# Mutating a nanobody against a DUF370 protein

The target is a DUF370 domain-containing protein from Bacillota.

Target sequence: MYVHLGETTVVRAENILGIFDLDNTSVSKHTRDFLGRAEKAGQVTNVSYELPRSFIVCVEQGKTRVYISQISTATLKLRAAKALQ

Starting nanobody, numbered sequentially: EVQLVESGGGLVQPGGSLRLSCAASRFTIRDFWMYWVRQAPGKGLEWVSEITPGEGEIKYPDSVKGRFTISRDNAKNTLYLQMNSLRPEDTAVYYCAALGFSSSSNVDYLTAYRGQGTLVTVSS

The predicted pose of the binder on its target:
Amino acid sequence: MYVHLGETTVVRAENILGIFDLDNTSVSKHTRDFLGRAEKAGQVTNVSYELPRSFIVCVEQGKTRVYISQISTATLKLRAAKALQ
Amino acid sequence: EVQLVESGGGLVQPGGSLRLSCAASRFTIRDFWMYWVRQAPGKGLEWVSEITPGEGEIKYPDSVKGRFTISRDNAKNTLYLQMNSLRPEDTAVYYCAALGFSSSSNVDYLTAYRGQGTLVTVSS
Repeated sequence: MYVHLGETTVVRAENILGIFDLDNTSVSKHTRDFLGRAEKAGQVTNVSYELPRSFIVCVEQGKTRVYISQISTATLKLRAAKALQ
Repeated sequence: EVQLVESGGGLVQPGGSLRLSCAASRFTIRDFWMYWVRQAPGKGLEWVSEITPGEGEIKYPDSVKGRFTISRDNAKNTLYLQMNSLRPEDTAVYYCAALGFSSSSNVDYLTAYRGQGTLVTVSS
């Protein structure tokens, strides 16, 4: 089943490895460094350019991709749980 | 090759406790986002705890907060989940997972690992 991450982006729910909070006013240095490194590796998809609230890590056919979404982690976790029911 | 091996699952009565272990090889858990996810029979994956690289900041969802405790022993390269006050709805396969970067070449590459899981059954 698929989970809508915002805009036109959908991912298979079973491919989601983690859904993580992203708070721009208190994002830790470690989180910023992590996302910067993933972007340099070409592994980041920005779902939208609205204020980011979450990043979602997926593994698809052994390849890891990070999606940055404007949708909260609480909403995305609910969508992921319903998609796998 | 990288491995995550979960252990400590089993049958336990409601109100009981279990401690899960996740032994990691060929990468350093301090440098990775480490977390536990679970999958109940016929249900989706639910994230039940995480610990960040380095500083070790910890998060739990409301469904397990106060009952579950994630910890890591960096010297033993092992992640733990202490589960107390277990309920039948905690019955699931529990997976240890890791998210971090491989530096086997001159370019960082984001890598994710997940173990095979360990079954926890909470039943009378």

All structures and outcomes here are computed predictions, with no affinity measurements behind them.

## G54Y/E55D

The CDR2 pair G54Y/E55D ranks higher than the start and becomes the best design so far. Glycine has no lasting target contact, whereas Y54 rests against the target's H30, and D55 meets that histidine more closely than glutamate did. Better coverage of H30 may explain the gain, though neither mutation is tested alone.

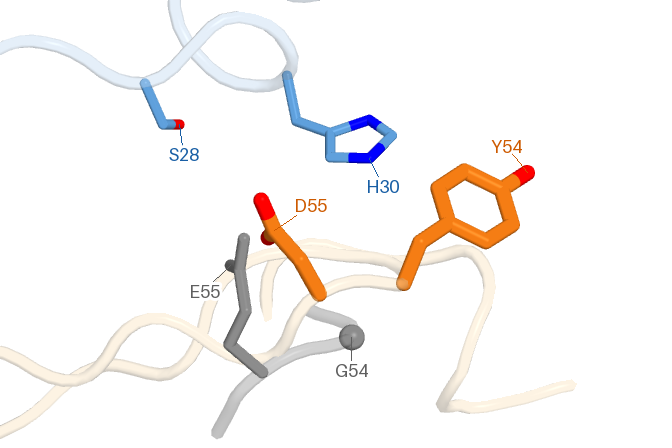
G54Y/E55D near target S28 and H30, with old side chains gray, new ones orange and target residues blue. Each close-up shows one of several predicted models, with close polar atoms joined by dashes; the text counts only contacts that most of the models share.

## Y109H/L110S

In CDR3, Y109H/L110S ranks lower. Binder Y109 only grazes target Q43, but L110 lies against target F34 and T64 and hydrogen-bonds to Q43 through its backbone. The candidate cannot be placed reliably, so lost hydrophobic packing is only an inference.

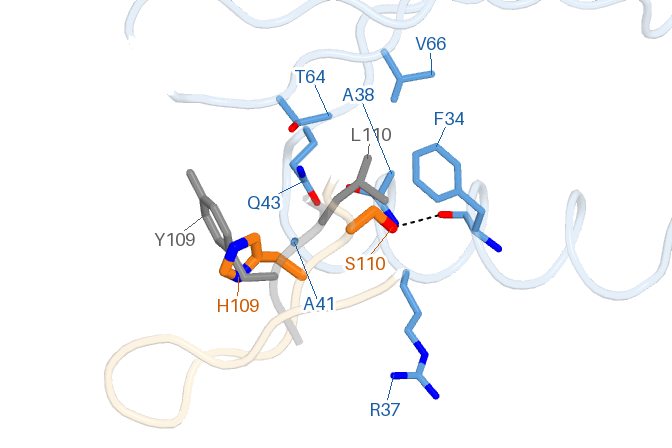
Y109H/L110S near target F34, Q43 and T64.

## W33Y/D108W

W33Y/D108W ranks far lower. In CDR1, W33 covers target F20, T31, F34 and F55, while CDR3's D108 forms a salt bridge with target R37. No dependable complex emerges, and either the smaller ring or the missing charge could be responsible.

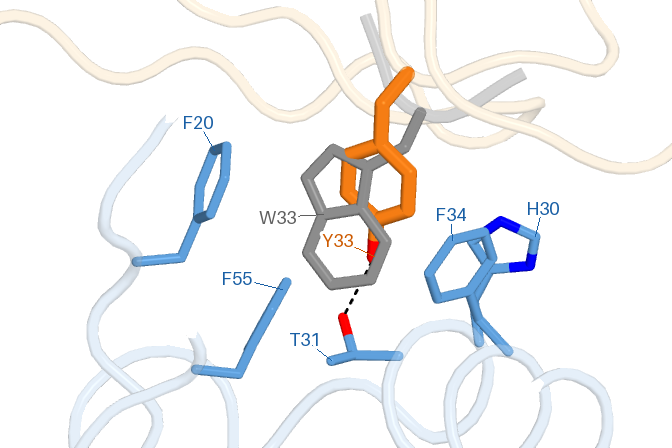
W33Y among target F20, T31, F34 and F55.

## F101D/Y109S

With F101D/Y109S in CDR3, the candidate ranks far lower. Its placement is uncertain, but it gives up F101's ring, which leans on the target helix at F34, R37 and A38. That plausibly costs more than losing Y109's light touch on target Q43.

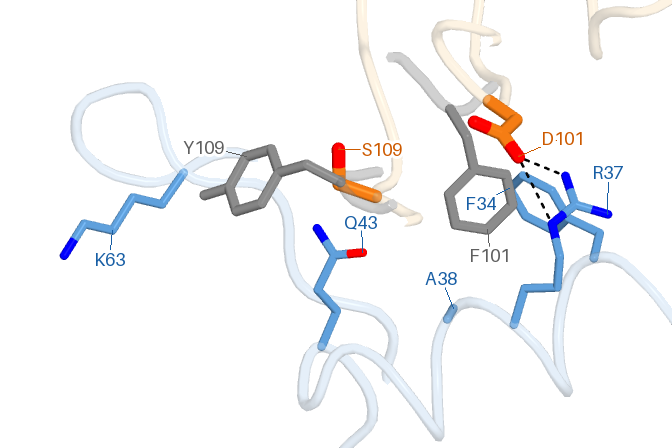
F101D/Y109S beside target F34, R37, A38 and Q43.

## L99F/Y109E

L99F/Y109E ranks about the same and is not kept. In CDR3, L99 contacts target F34 and V57, and phenylalanine extends that to F20 and F55, with no evident net benefit. Binder E109 skims target Q43 just as tyrosine does, suggesting that ring is dispensable.

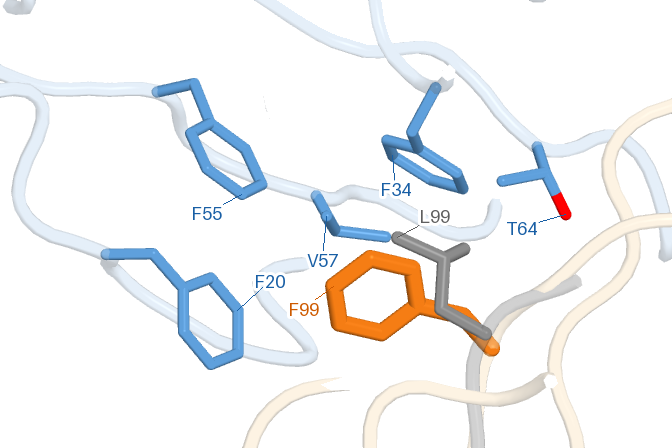
L99F among target F20, F34, F55 and V57.

## L110A/T111F

The neighboring mutations L110A/T111F rank far lower, leaving no trustworthy binding geometry. Alanine probably cannot match leucine's reach to target F34 and T64. Phenylalanine may also crowd a spot where binder T111 only brushes target T64.

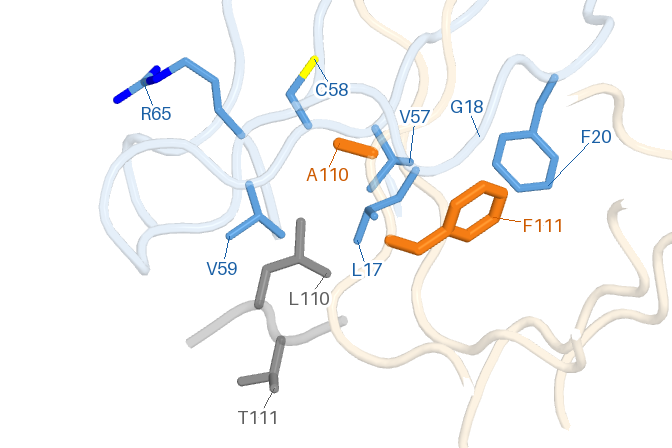
L110A/T111F laid onto the earlier design's pose, near target L17, F20, V57 and V59.

## D55Y/Y109D/L110N

D55Y/Y109D/L110N ranks far lower. It alters both the CDR2 contact with target H30 and the CDR3 stretch beside target F34, Q43 and T64. The new contacts are unresolved, but polar asparagine seems a poor substitute for leucine against an aromatic ring.

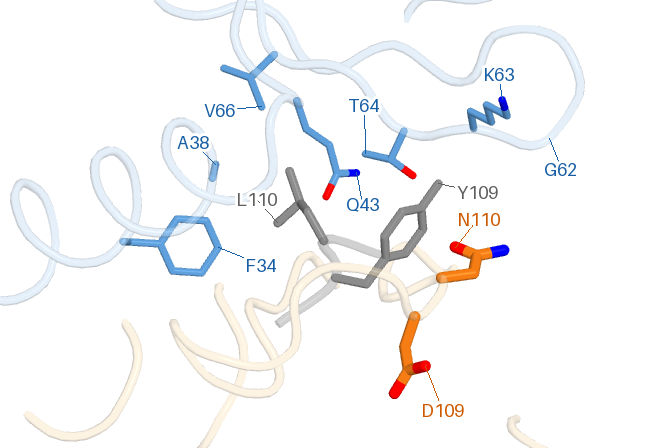
Y109D/L110N overlaid on the earlier design's pose, near target F34, Q43 and T64.

## L99K/G100Y/A112L

The CDR3 triple L99K/G100Y/A112L ranks far lower. Beforehand, L99 meets target F34 and V57, G100 grazes F34, and A112 sits loosely by target L17, V57, V59 and T64. Burying lysine's charge or replacing a flexible glycine could hurt, but there is no reliable structure to settle it.

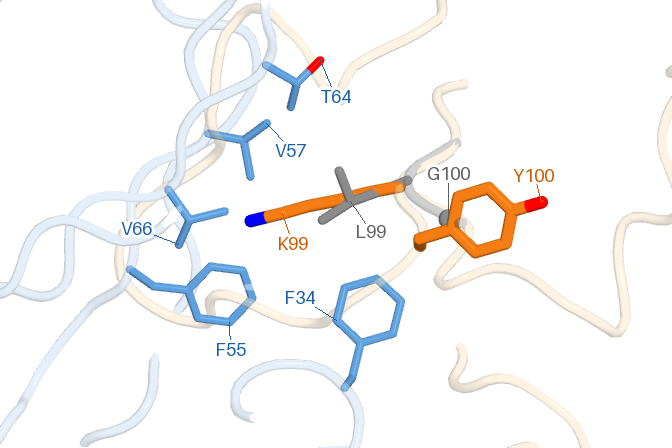
L99K/G100Y laid onto the earlier design's pose, near target F34, F55 and V57.

## S102V/L110V

S102V/L110V ranks lower. Binder S102 has no stable target contact, which directs suspicion to L110. Although the candidate's placement is unclear, valine may be too short to meet target F34 and T64 as leucine does, despite being hydrophobic.

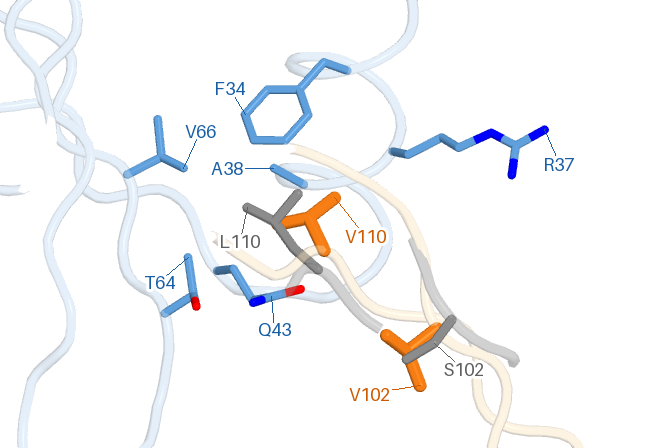
S102V/L110V with target F34, R37, Q43 and T64.

## Y35L/A112W

Y35L/A112W leaves the ranking essentially unchanged and is set aside. Leucine preserves CDR1's contact with target F20, W112 firms up a faint contact with target L17, and binder D55 gains a hydrogen bond to target S28. Position 112 evidently accepts bulk, at least alongside Y35L.

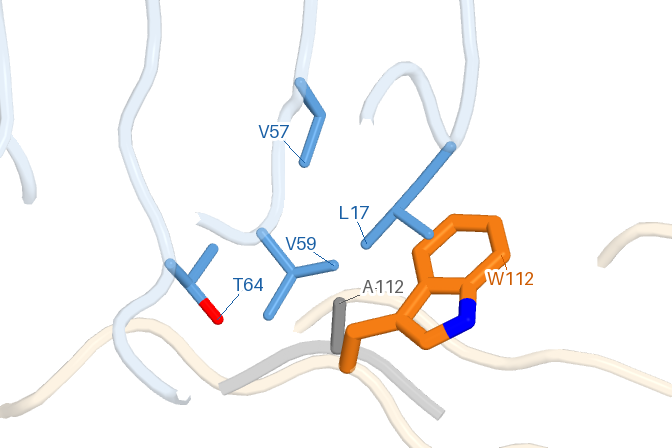
A112W beside target L17, V57, V59 and T64.

## L99H/T111V

L99H/T111V ranks higher and is carried forward. Histidine retains leucine's contacts with target F34 and V57 and adds F20, while V111, like threonine, just skims target T64.

Elsewhere, binder G44 gains a backbone-to-backbone hydrogen bond with target A81, and binder A97 and A112 settle against target L17 and T64, respectively. Binder W33 loses target F55. The benefit may come from this wider adjustment, and cannot be assigned to either mutation.

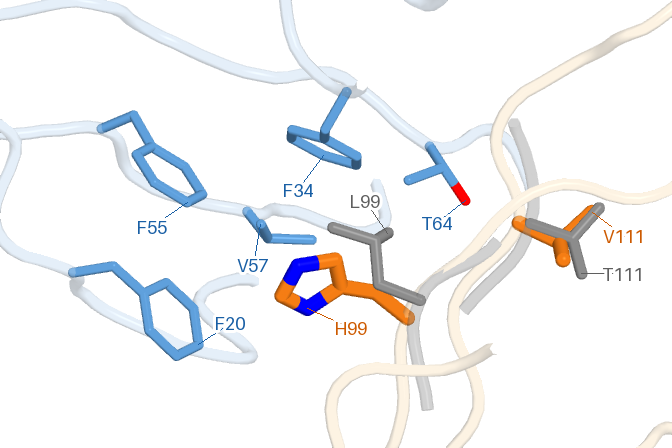
L99H/T111V with target F20, F34, V57 and T64.

## Y54H/K59T

In CDR2, Y54H/K59T ranks about level with the best design so far and is not adopted. Histidine takes over tyrosine's contact with target H30. Threonine drops K59's salt bridge to target D21, suggesting that this charge pair contributes little.

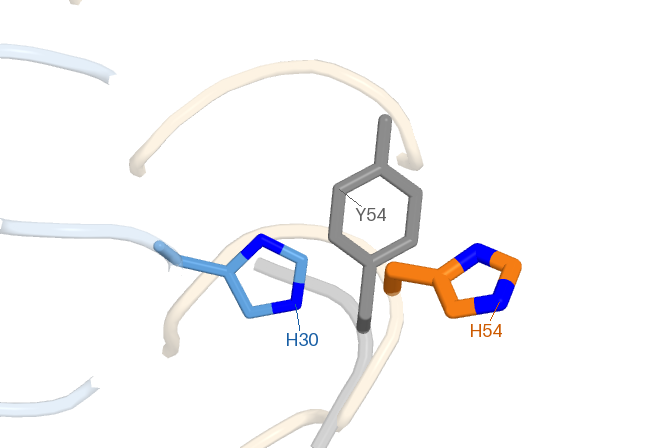
Y54H beside target H30.

## F101D/L110H

The F101D/L110H candidate ranks far lower and has no credible docked arrangement. Both original CDR3 side chains press against target F34, so more polar replacements probably strip hydrophobic cover from that helix.

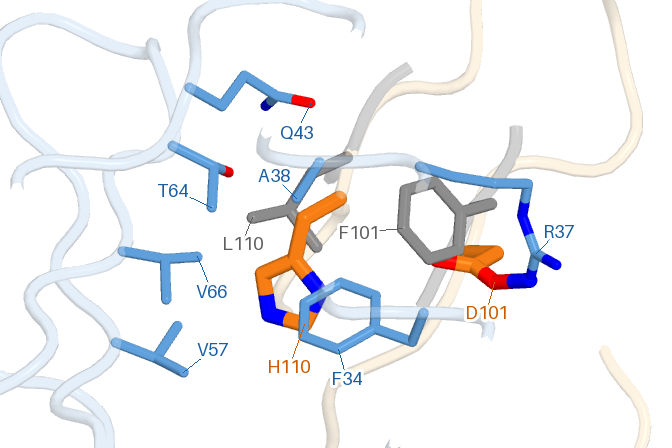
F101D/L110H near target F34, R37, A38 and T64.

## Y54S/A97V/L110N

Y54S/A97V/L110N ranks far lower. Binder Y54 contacts target H30, A97 contacts target L17, and L110 contacts target F34 and T64. Where their replacements sit is unknown. The result fits the earlier losses involving L110, though the other mutations may contribute.

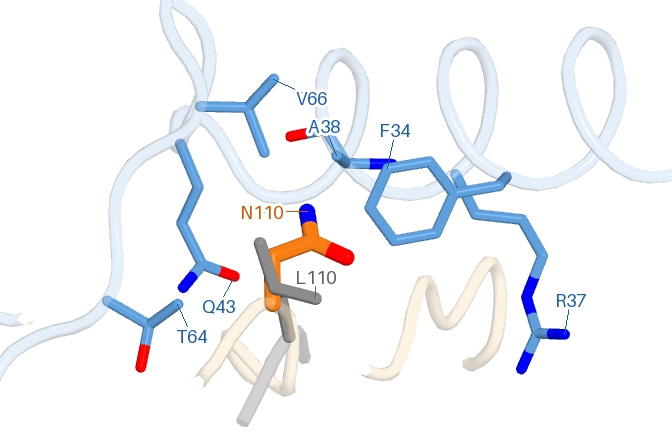
L110N overlaid on the earlier design's pose, near target F34, Q43 and T64.

## N106G/V107E/Y109E

N106G/V107E/Y109E ranks higher, making it the best design so far. CDR3 positions 106 and 107 make no persistent target contact before or after. Y109 brushes target A41 and Q43, and E109 only Q43. Binder L110 now also nestles against Q43, hinting at a loop adjustment, but the mutated residues' contacts do not explain the gain.

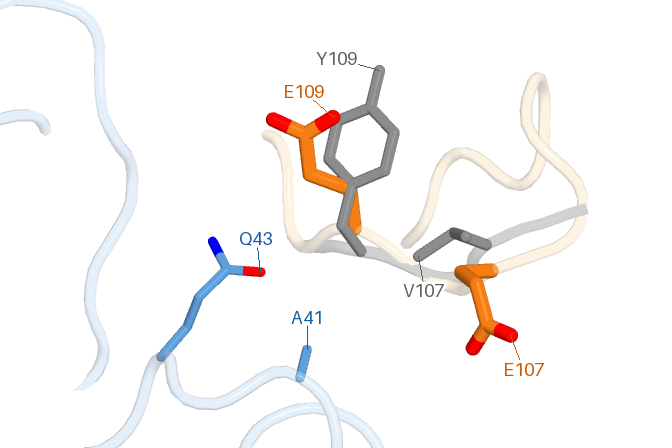
V107E/Y109E with target A41 and Q43.

## Y35R/S103E/V111I

With Y35R/S103E/V111I, the design ranks far lower. Binder Y35 lies against target L17 and F20, whereas S103 and V111 only graze target R37 and T64, respectively. Arginine's charge on a hydrophobic patch is a plausible cause, although the complex is too uncertain to confirm it.

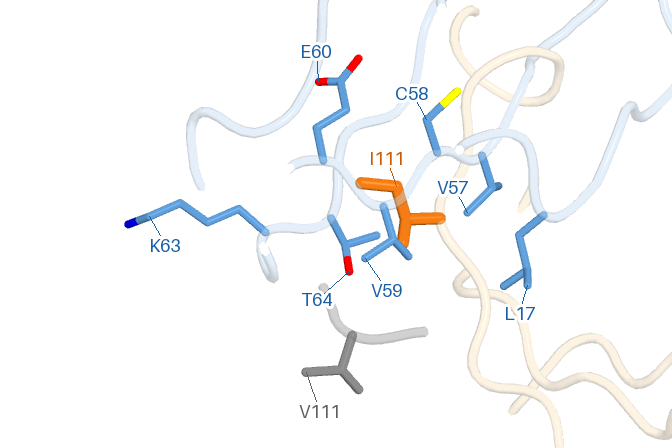
V111I laid onto the earlier design's pose, near target L17, V57, V59 and T64.

## D31S/H99F/A112G

D31S/H99F/A112G ranks lower. CDR1 position 31 has no regular target contact either way. F99 adds contacts with target L17 and F55, while G112 keeps alanine's backbone hydrogen bond to target T64 but loses its packing there.

Binder Y35 gains a hydrogen bond to target L17's backbone, while framework W47 loses its own, along with its packing against target I16 and L17. That loosening may outweigh phenylalanine's extra reach.

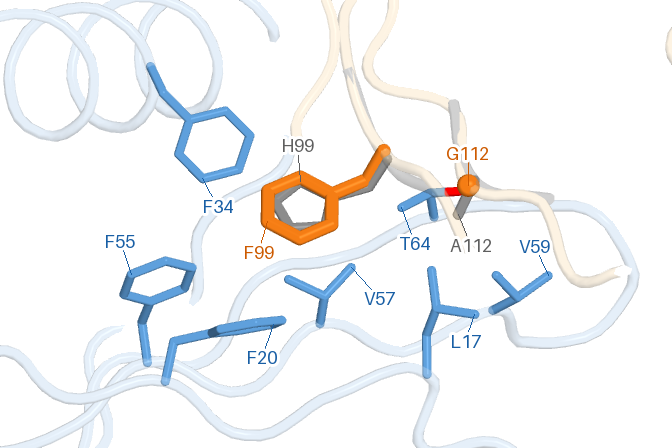
H99F/A112G among target L17, F20, F34, F55 and T64.

## The resulting design

The best design overall combines G54Y/E55D, L99H/T111V and N106G/V107E/Y109E. It ranks far higher than the start, and its interface is predicted with moderate confidence.

Final sequence: EVQLVESGGGLVQPGGSLRLSCAASRFTIRDFWMYWVRQAPGKGLEWVSEITPYDGEIKYPDSVKGRFTISRDNAKNTLYLQMNSLRPEDTAVYYCAAHGFSSSSGEDELVAYRGQGTLVTVSS

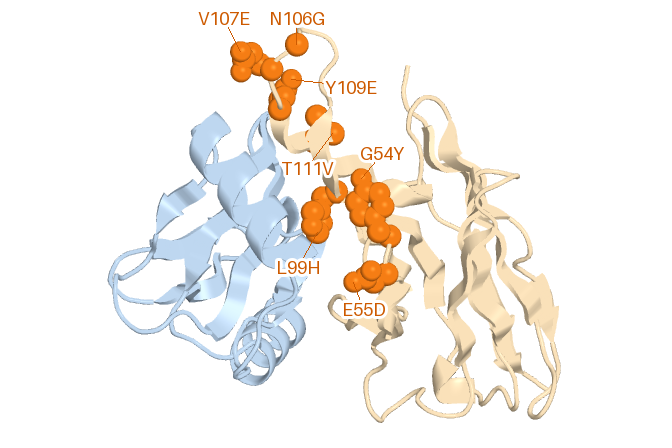
The final complex, with the target pale blue, the binder pale orange and side chains that differ from the start as orange spheres.

## What this target wants

The predictions favor aromatic and hydrophobic cover around target F34, supplied by binder W33, H99, F101 and L110. Binder Y35 and W47 cover the strand running from target L17 to F20, with W47 hydrogen-bonding to its backbone. At the edges, the favored design places a ring at 54 and aspartate at 55 against target H30, and pairs D108 with target R37.

There appears to be latitude at binder positions 59 and 112, and the best design carries glycine at 106, glutamates at 107 and 109, and valine at 111.

Because mutations always come in groups, individual warnings remain inferences. Still, every candidate that replaces L110 or F101 ranks lower, as do those that shrink W33 while removing D108, or put lysine at 99 or arginine at 35. The predictions favor preserving this hydrophobic center and keeping charged side chains at its rim.